# A nanobody against a bacterial NIPSNAP family protein

The surface that the binder covers on this bacterial NIPSNAP family protein is mostly helical, bordered by a loop and parts of nearby strands. It mixes small nonpolar side chains with long polar and charged ones. The binder is a 116-residue nanobody, numbered sequentially along its chain rather than by an antibody scheme. All structures and effects on binding here are computed, so treat them as plausible estimates and not as measurements.

Target sequence: MIGSAQTAQQPPVEAPSPSLAKDSRCFELRTYYAAPGKLEELHARFRNHTMKLFKKHGMEVVGFWGPTDKDKGSENTLVYVMAFPSREARNKAWQAFAADPEWQAARKESEKNGRLAEKVDSVILKATDYATVK

Starting binder: EVKLVESGGGLVQPGGSLRLSCAASGSLLSFTLTGWYRQTPGKQRDLVADISTTDYPNYGDSVKGRFTISRDNTKNTVYLQMNSLKPEDTAVYYCYGENINLKRYWGQGTQVTVSS

In silico complex, binder last:
Amino acid sequence: MIGSAQTAQQPPVEAPSPSLAKDSRCFELRTYYAAPGKLEELHARFRNHTMKLFKKHGMEVVGFWGPTDKDKGSENTLVYVMAFPSREARNKAWQAFAADPEWQAARKESEKNGRLAEKVDSVILKATDYATVK
Amino acid sequence: EVKLVESGGGLVQPGGSLRLSCAASGSLLSFTLTGWYRQTPGKQRDLVADISTTDYPNYGDSVKGRFTISRDNTKNTVYLQMNSLKPEDTAVYYCYGENINLKRYWGQGTQVTVSS
């Protein structure tokens, strides 16, 4: 169960932890960094448009969060986790979401005065073998 | 890493036409938005045209009615048809793509010169 540290002078760069559940779904952690002064507009787009579109496209959300400490991004950061049956399903779902004219219209209207988010970090995850949600 | 390569630039007389092409090294469908910007020396890049994955185009005011953006997913290529060219269209034209994570990709640029 101990990871890559036992096998080489350097750990293998691509060896995942053996503590990840083999039966895990594909999870995706997305971190949005809002453009200066745009965090509340970004939240509004999620509240009024994006959540409905996630539901429309069968994209399950585990949760949405924001940091509370200023030095941890409370003024510009939105974090959420999604679950998909597989990496392939994740890719297809995002492709369908991005192609949806309802999404295109919402993005165009909400961003007529500039982008709401400057960057999105995405990390694909598996649940650990001790997690309740897999 | 996705790479964008422009072609089709060159020297043209006023009133002439050019067609720019932008080939993507990966699938064009990895972008949610693709298009063209242009830049003259000493100025910021200005939007010329972009197109969504549903083929919804958007044009800068100075090119509306003269330029047409399109894409061919089977060739992983975005096109810009430029008609009725004017000397003020002289610039370096950059292909542009953006993915679902808002990561931006730029081509190396192709020069378009409209002789005055």

In the starting model, the binder's CDR1 and CDR2 loops lie against target Ala98, Ala99 and Gln104. CDR3 reaches target Arg30, Trp94, Arg107, Arg115, Ala117 and Val120. Each trial alters the parent, meaning the best design so far, and is compared with it.

## 1. p.Thr32Tyr

In complex with the target, p.Thr32Tyr is predicted to be an affinity-reducing change. Binder Thr32, in CDR1, rests against target Ala98. With tyrosine there, the model cannot place the binder reliably. A large ring may not fit where a short side chain meets the helix. The parent keeps Thr32.

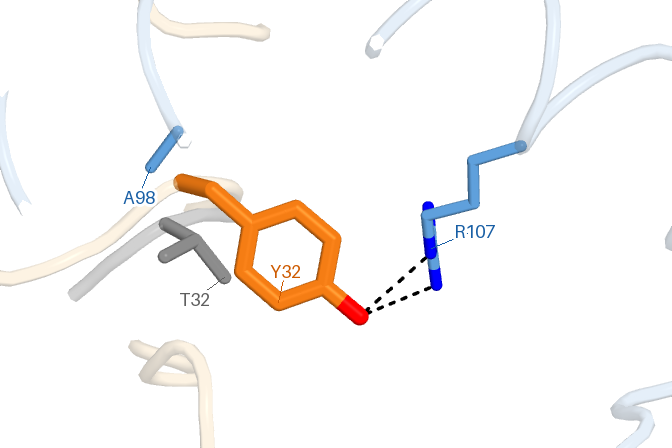
Close-up of p.Thr32Tyr near target Ala98 and Arg107, with the old side chain gray, the new one orange and target residues blue, as in all the close-ups. Only one of the repeated predictions is pictured each time, with dashes for its possible hydrogen bonds; a bond that most other predictions lack is treated as absent in the text.

## 2. p.Asn101Ser

With p.Asn101Ser, predicted binding deteriorates relative to the parent. Binder Asn101, in CDR3, hydrogen-bonds to target Arg30, lies against target Val120 and shares a backbone hydrogen bond with that valine. The serine variant has no dependable binding position. Serine is polar too, but may lack the reach of the asparagine amide. Asn101 stays.

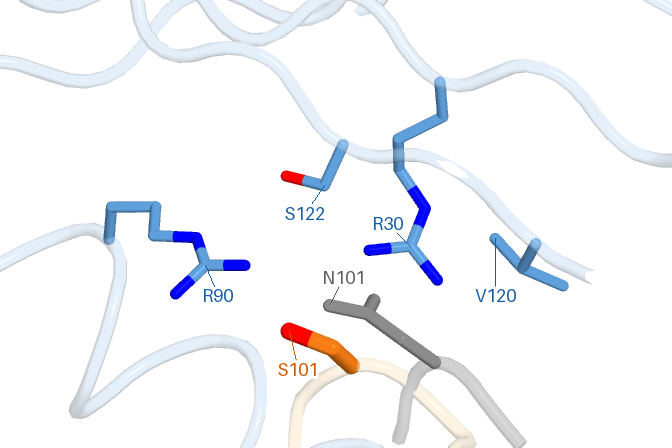
The p.Asn101Ser change beside target Arg30, Arg90, Val120 and Ser122.

## 3. p.Tyr56Leu + p.Ile100Leu + p.Asn101Ser

The binder is modified by p.Tyr56Leu + p.Ile100Leu + p.Asn101Ser, and its predicted affinity falls. Binder Tyr56, in CDR2, has no consistent target partner, whereas Ile100, in CDR3, touches target Trp94 and hydrogen-bonds to Arg30 through its backbone. The variant's placement is uncertain. Ser101 is already unfavorable alone and could account for the loss, so we learn little about either leucine. None is kept.

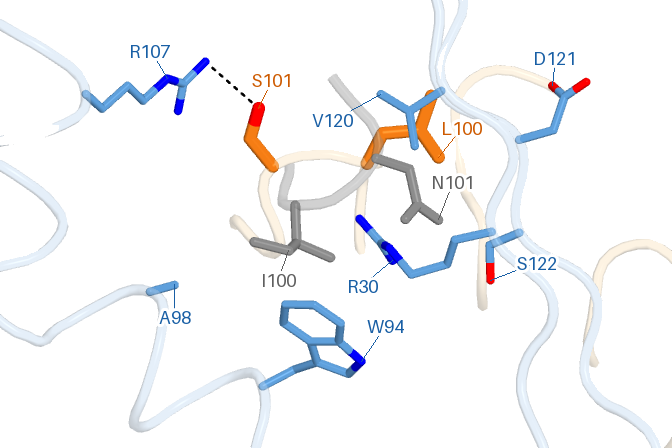
The p.Ile100Leu and p.Asn101Ser changes among target Arg30, Trp94, Ala98 and Val120.

## 4. p.Ser52Phe

Versus the parent, p.Ser52Phe is predicted to bind better. Binder Ser52, in CDR2, touches only target Gln104. Phenylalanine keeps that contact and extends to target Arg107 and Lys108. Arginine and lysine have charged tips but hydrocarbon stems, and the ring probably gains by covering those stems. Phe52 is carried forward.

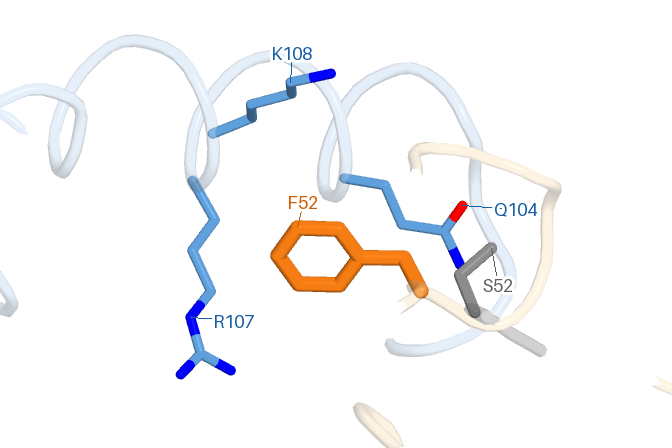
The p.Ser52Phe change with target Gln104, Arg107 and Lys108.

## 5. p.Leu33Phe

Honestly, p.Leu33Phe looks like a step backward in the prediction. Binder Leu33, in CDR1, only grazes target Arg107, and the phenylalanine variant does not settle into a convincing complex. So faint a contact does not explain the loss. The parent keeps Leu33.

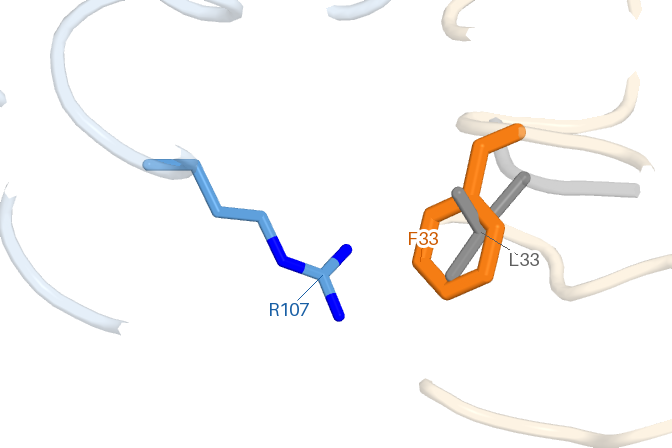
The p.Leu33Phe change near target Arg107.

## 6. p.Asp55Asn + p.Ile100Pro

Together, p.Asp55Asn + p.Ile100Pro are predicted to reduce affinity sharply. Binder Asp55, in CDR2, makes no lasting target contact, while Ile100 meets target Trp94 and Arg30. The model finds no trustworthy arrangement for the variant. Asparagine removes a negative charge and proline restricts the CDR3 backbone, but this trial cannot separate their effects. The pair is discarded.

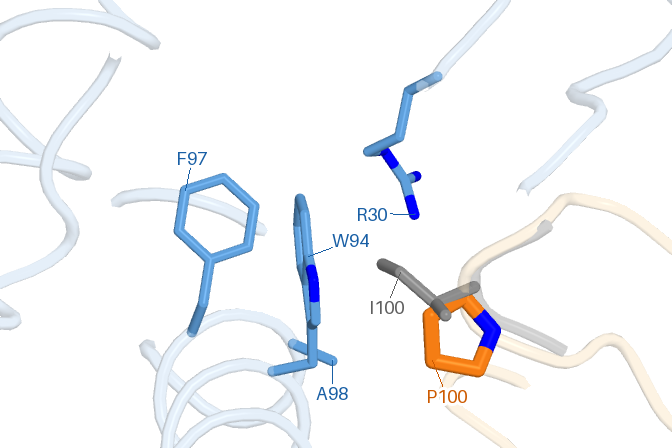
The p.Ile100Pro change beside target Arg30, Trp94, Phe97 and Ala98.

## 7. p.Leu29Tyr + p.Glu98Pro + p.Leu102Phe

For p.Leu29Tyr + p.Glu98Pro + p.Leu102Phe, predicted binding deteriorates greatly. Binder Leu29, in CDR1, just brushes target Gln95. In CDR3, Glu98 forms salt bridges with target Arg107 and Arg115, and Leu102 lies against target Ala117, Lys119 and Val120. The variant cannot be placed with confidence. Proline cannot form those salt bridges, which is a plausible cost, though either new ring may contribute. The parent stands.

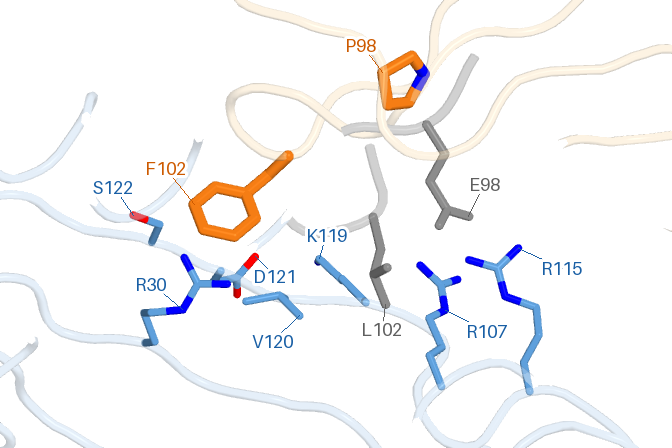
The p.Leu102Phe and p.Glu98Pro changes, laid onto the parent's pose, near target Arg107, Arg115, Lys119 and Val120.

## 8. p.Leu102Trp

When p.Leu102Trp alters the binder, its computed affinity falls. Binder Leu102 fits against target Ala117, Lys119 and Val120, but with tryptophan the binding position becomes unclear. Both residues are hydrophobic, so the trouble is more likely the size or shape of the rigid double ring. Leu102 stays.

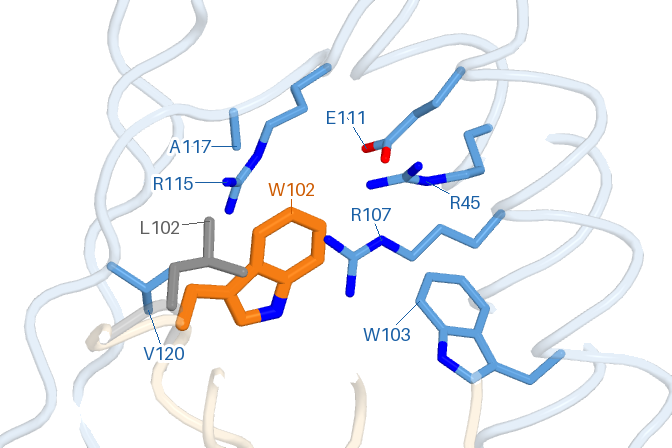
The p.Leu102Trp change, overlaid on the parent's pose, with target Arg107, Arg115, Ala117 and Val120.

## 9. p.Asn101Thr

Compared with the parent, p.Asn101Thr is expected to bind far worse. Binder Asn101 still hydrogen-bonds to target Arg30 and to the backbone of Val120, whereas the threonine variant yields no reliable complex. As with serine, a short hydroxyl side chain seems a poor substitute for the amide. Branching next to the backbone may also strain the loop. Asn101 is retained.

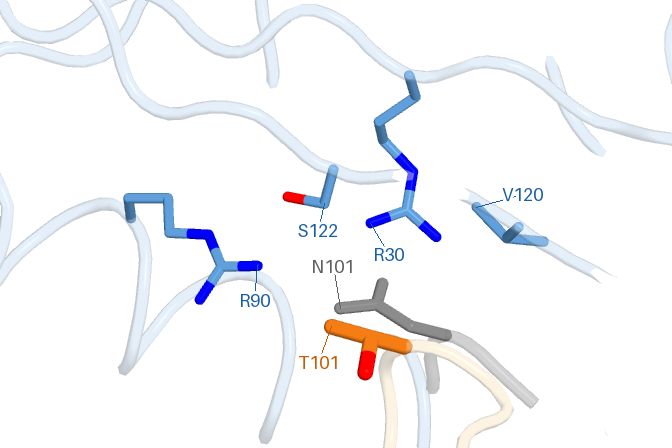
The p.Asn101Thr change, set on the parent's pose, beside target Arg30, Arg90, Val120 and Ser122.

## 10. p.Pro57Thr + p.Ile100Pro

Frankly, p.Pro57Thr + p.Ile100Pro looks like a large improvement in the prediction. Binder position 57, in CDR2, hydrogen-bonds to target Lys108 through its backbone both before and after. At position 100, proline gives up isoleucine's contacts with target Arg30 and Trp94 and rests on Gln95 and Ala98.

The whole binder shifts. Its Thr54 now touches target Pro101, and its Asn58 hydrogen-bonds to the backbone of target Lys108. Binder Asn101 trades its hydrogen bonds with target Arg30 and Val120 for one with Arg90, and binder Leu102 leaves target Ala117.

Removing a proline from one loop and adding one to another may let both fit the helical surface better. Neither change can take the credit alone, and recall that Pro100 fares badly alongside Asn55 in trial 6. Both changes enter the parent.

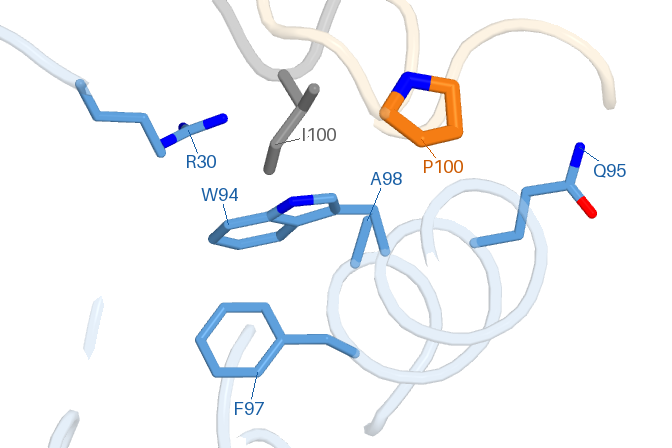
The p.Ile100Pro change among target Arg30, Trp94, Gln95 and Ala98.

## 11. p.Thr53Leu

In the modelled complex, p.Thr53Leu is a strongly affinity-reducing change. Binder Thr53, in CDR2, hydrogen-bonds to target Gln104, and the leucine variant has no well-defined position on the target. Leucine is larger and has no hydroxyl, which suggests that this spot suits a small polar residue. Thr53 stays.

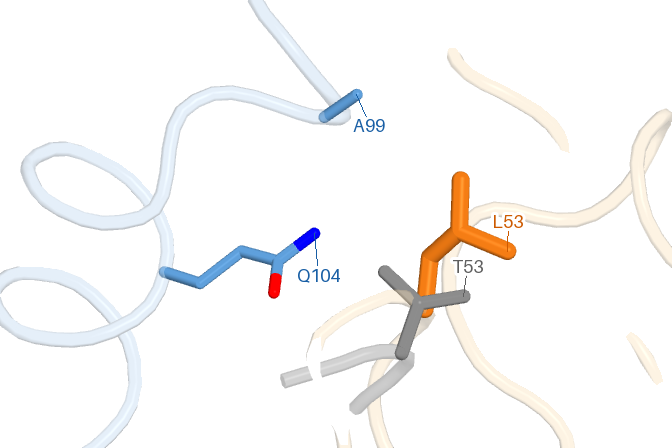
The p.Thr53Leu change near target Ala99 and Gln104.

## 12. p.Thr32Asp

With p.Thr32Asp, computed binding deteriorates markedly against the parent. Binder Thr32 still sits on target Ala98, and aspartate leaves the placement unresolved. A carboxylate is costly to bury against a methyl group. Taken with the tyrosine result, this suggests that the position needs to be both compact and uncharged. Thr32 is kept.

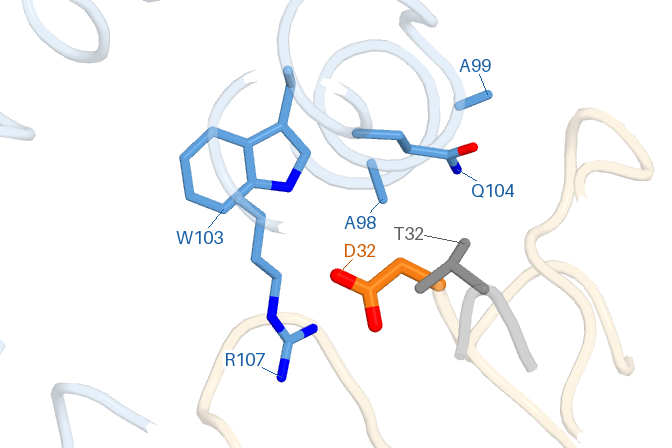
The p.Thr32Asp change with target Ala98, Ala99, Trp103, Gln104 and Arg107.

## 13. p.Phe52Ser + p.Asn58Asp + p.Pro100Gln

Once the binder carries p.Phe52Ser + p.Asn58Asp + p.Pro100Gln, its predicted affinity falls steeply. In the parent, Phe52 covers target Gln104, Arg107 and Lys108, Asn58 touches Lys108 and hydrogen-bonds to its backbone, and Pro100 meets target Gln95 and Ala98. No credible complex emerges for the variant. Ser52 undoes the gain of trial 4, aspartate lacks the amide that can donate a hydrogen bond, and glutamine frees the CDR3 backbone. Any of these could matter, and all are dropped.

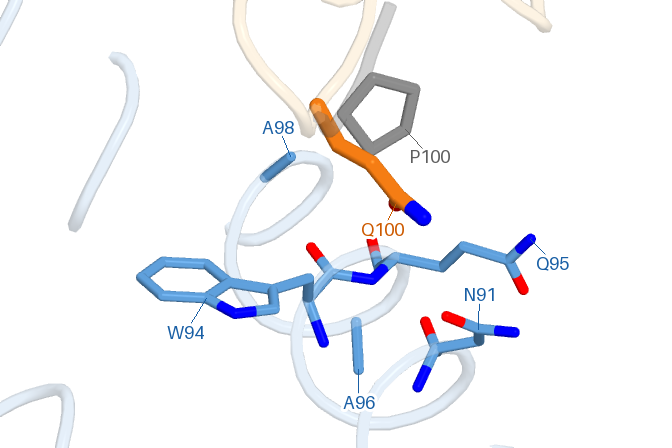
The p.Pro100Gln change, laid onto the parent's pose, near target Trp94, Gln95 and Ala98.

## 14. p.Thr54Met + p.Tyr56Leu + p.Leu102Val

Versus the parent, p.Thr54Met + p.Tyr56Leu + p.Leu102Val is predicted to bind much worse. Binder Thr54 touches target Pro101 and Gln104 and hydrogen-bonds to the latter. Binder Tyr56 now lies along target Gln104, Ala105 and Lys108, while Leu102 touches Val120. The variant's docking is uncertain. It loses a polar side chain, a flat ring and some hydrophobic reach at once, so the cause cannot be pinned down. The parent is unchanged.

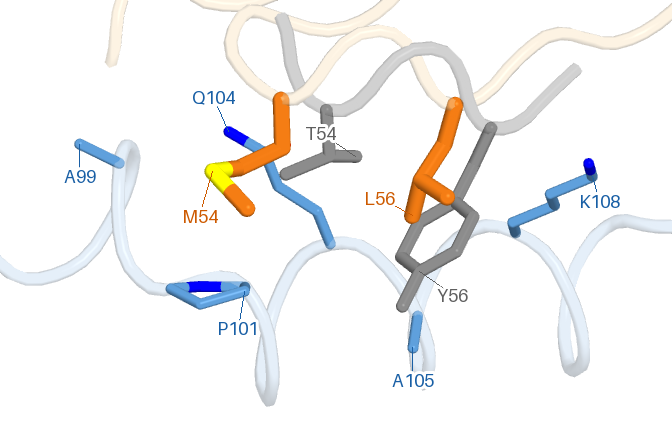
The p.Tyr56Leu and p.Thr54Met changes beside target Pro101, Gln104, Ala105 and Lys108.

## 15. p.Thr54His + p.Tyr56Phe + p.Arg104Glu

On balance, p.Thr54His + p.Tyr56Phe + p.Arg104Glu looks like an improvement in the model. Binder His54 loses threonine's side-chain hydrogen bond to target Gln104, but keeps the backbone one and the packing on Pro101 and Gln104. It also gains a hydrogen bond to the backbone of target Ala99. Binder Phe56 preserves tyrosine's contacts and adds target Pro101.

In CDR3, binder Arg104 holds a positive charge close to target Arg115, and glutamate replaces that likely repulsion with a salt bridge. Each change makes chemical sense, but none is tested alone. All three are carried forward.

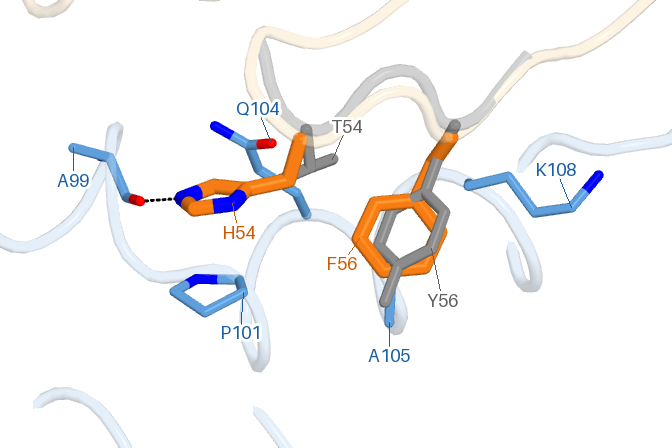
The p.Tyr56Phe and p.Thr54His changes with target Ala99, Pro101, Gln104, Ala105 and Lys108.

## 16. p.Thr53Lys + p.Asn101Ser + p.Lys103Tyr

As a set, p.Thr53Lys + p.Asn101Ser + p.Lys103Tyr is predicted to lower affinity greatly. Binder Thr53 and Asn101 hydrogen-bond to target Gln104 and Arg90 respectively, while Lys103, in CDR3, has no regular partner. The model cannot seat the variant securely. Disturbing both hydrogen bonds is a likely cost, in line with earlier losses at these positions, but the role of Tyr103 is unknown. None is adopted.

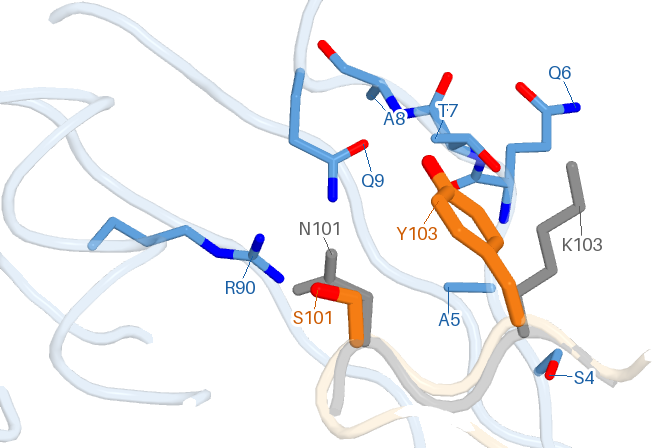
The p.Asn101Ser and p.Lys103Tyr changes, overlaid on the parent's pose, with target Arg90 and the stretch from Ser4 to Gln9.

## 17. p.Asn101Asp + p.Lys103Tyr

For p.Asn101Asp + p.Lys103Tyr, expected binding deteriorates severely relative to the parent. Binder Asn101 hydrogen-bonds to target Arg90, and Lys103 again has no consistent contact. Aspartate might seem a natural partner for arginine, yet the variant has no dependable binding position. The parent's contacts do not explain this, and either change could be responsible. The parent stands.

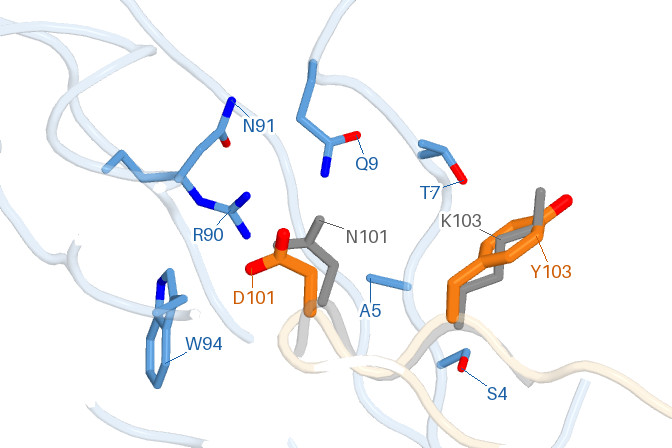
The p.Asn101Asp and p.Lys103Tyr changes, set on the parent's pose, near target Ser4, Gln9, Arg90, Asn91 and Trp94.

## What this target wants from a binder

The best design is the one from trial 15, which carries p.Ser52Phe + p.Thr54His + p.Tyr56Phe + p.Pro57Thr + p.Ile100Pro + p.Arg104Glu. It is predicted to bind far better than the starting nanobody, and its interface is modelled with confidence.

Final binder: EVKLVESGGGLVQPGGSLRLSCAASGSLLSFTLTGWYRQTPGKQRDLVADIFTHDFTNYGDSVKGRFTISRDNTKNTVYLQMNSLKPEDTAVYYCYGENPNLKEYWGQGTQVTVSS

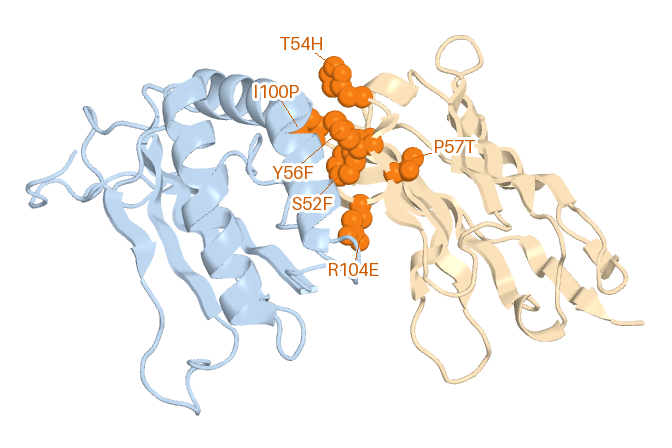
The whole final complex, with the target pale blue, the binder pale orange and side chains that differ from the start shown as orange spheres.

The predictions favor a CDR2 that covers the target helix from Pro101 to Lys108 with rings and hydrogen bonds. Binder Phe52 is the only gain traced to a single change, and Phe56 lies along the same stretch. Around them, binder Thr53 and His54 hydrogen-bond to target Gln104, His54 also to Ala99, and Thr57 and Asn58 to Lys108.

In CDR3, the predictions favor acidic side chains facing the target's arginines. Binder Glu98 pairs with Arg107 and Arg115, and Glu104 with Arg115, which also hydrogen-bonds to binder Tyr96 and framework Tyr37. Binder Asn101 offers an amide to target Arg90, and Leu102 a medium-sized hydrophobic side chain to Val120. Target Ala98 is met by compact binder residues, Thr32 and Pro100, although that proline is supported only in company with Thr57.

The predictions argue against bulk or negative charge at binder position 32, leucine in place of Thr53, serine or threonine in place of Asn101, phenylalanine at 33 and tryptophan at 102. These variants all lack a reliable modelled complex, so the reasons for avoiding them remain inferences.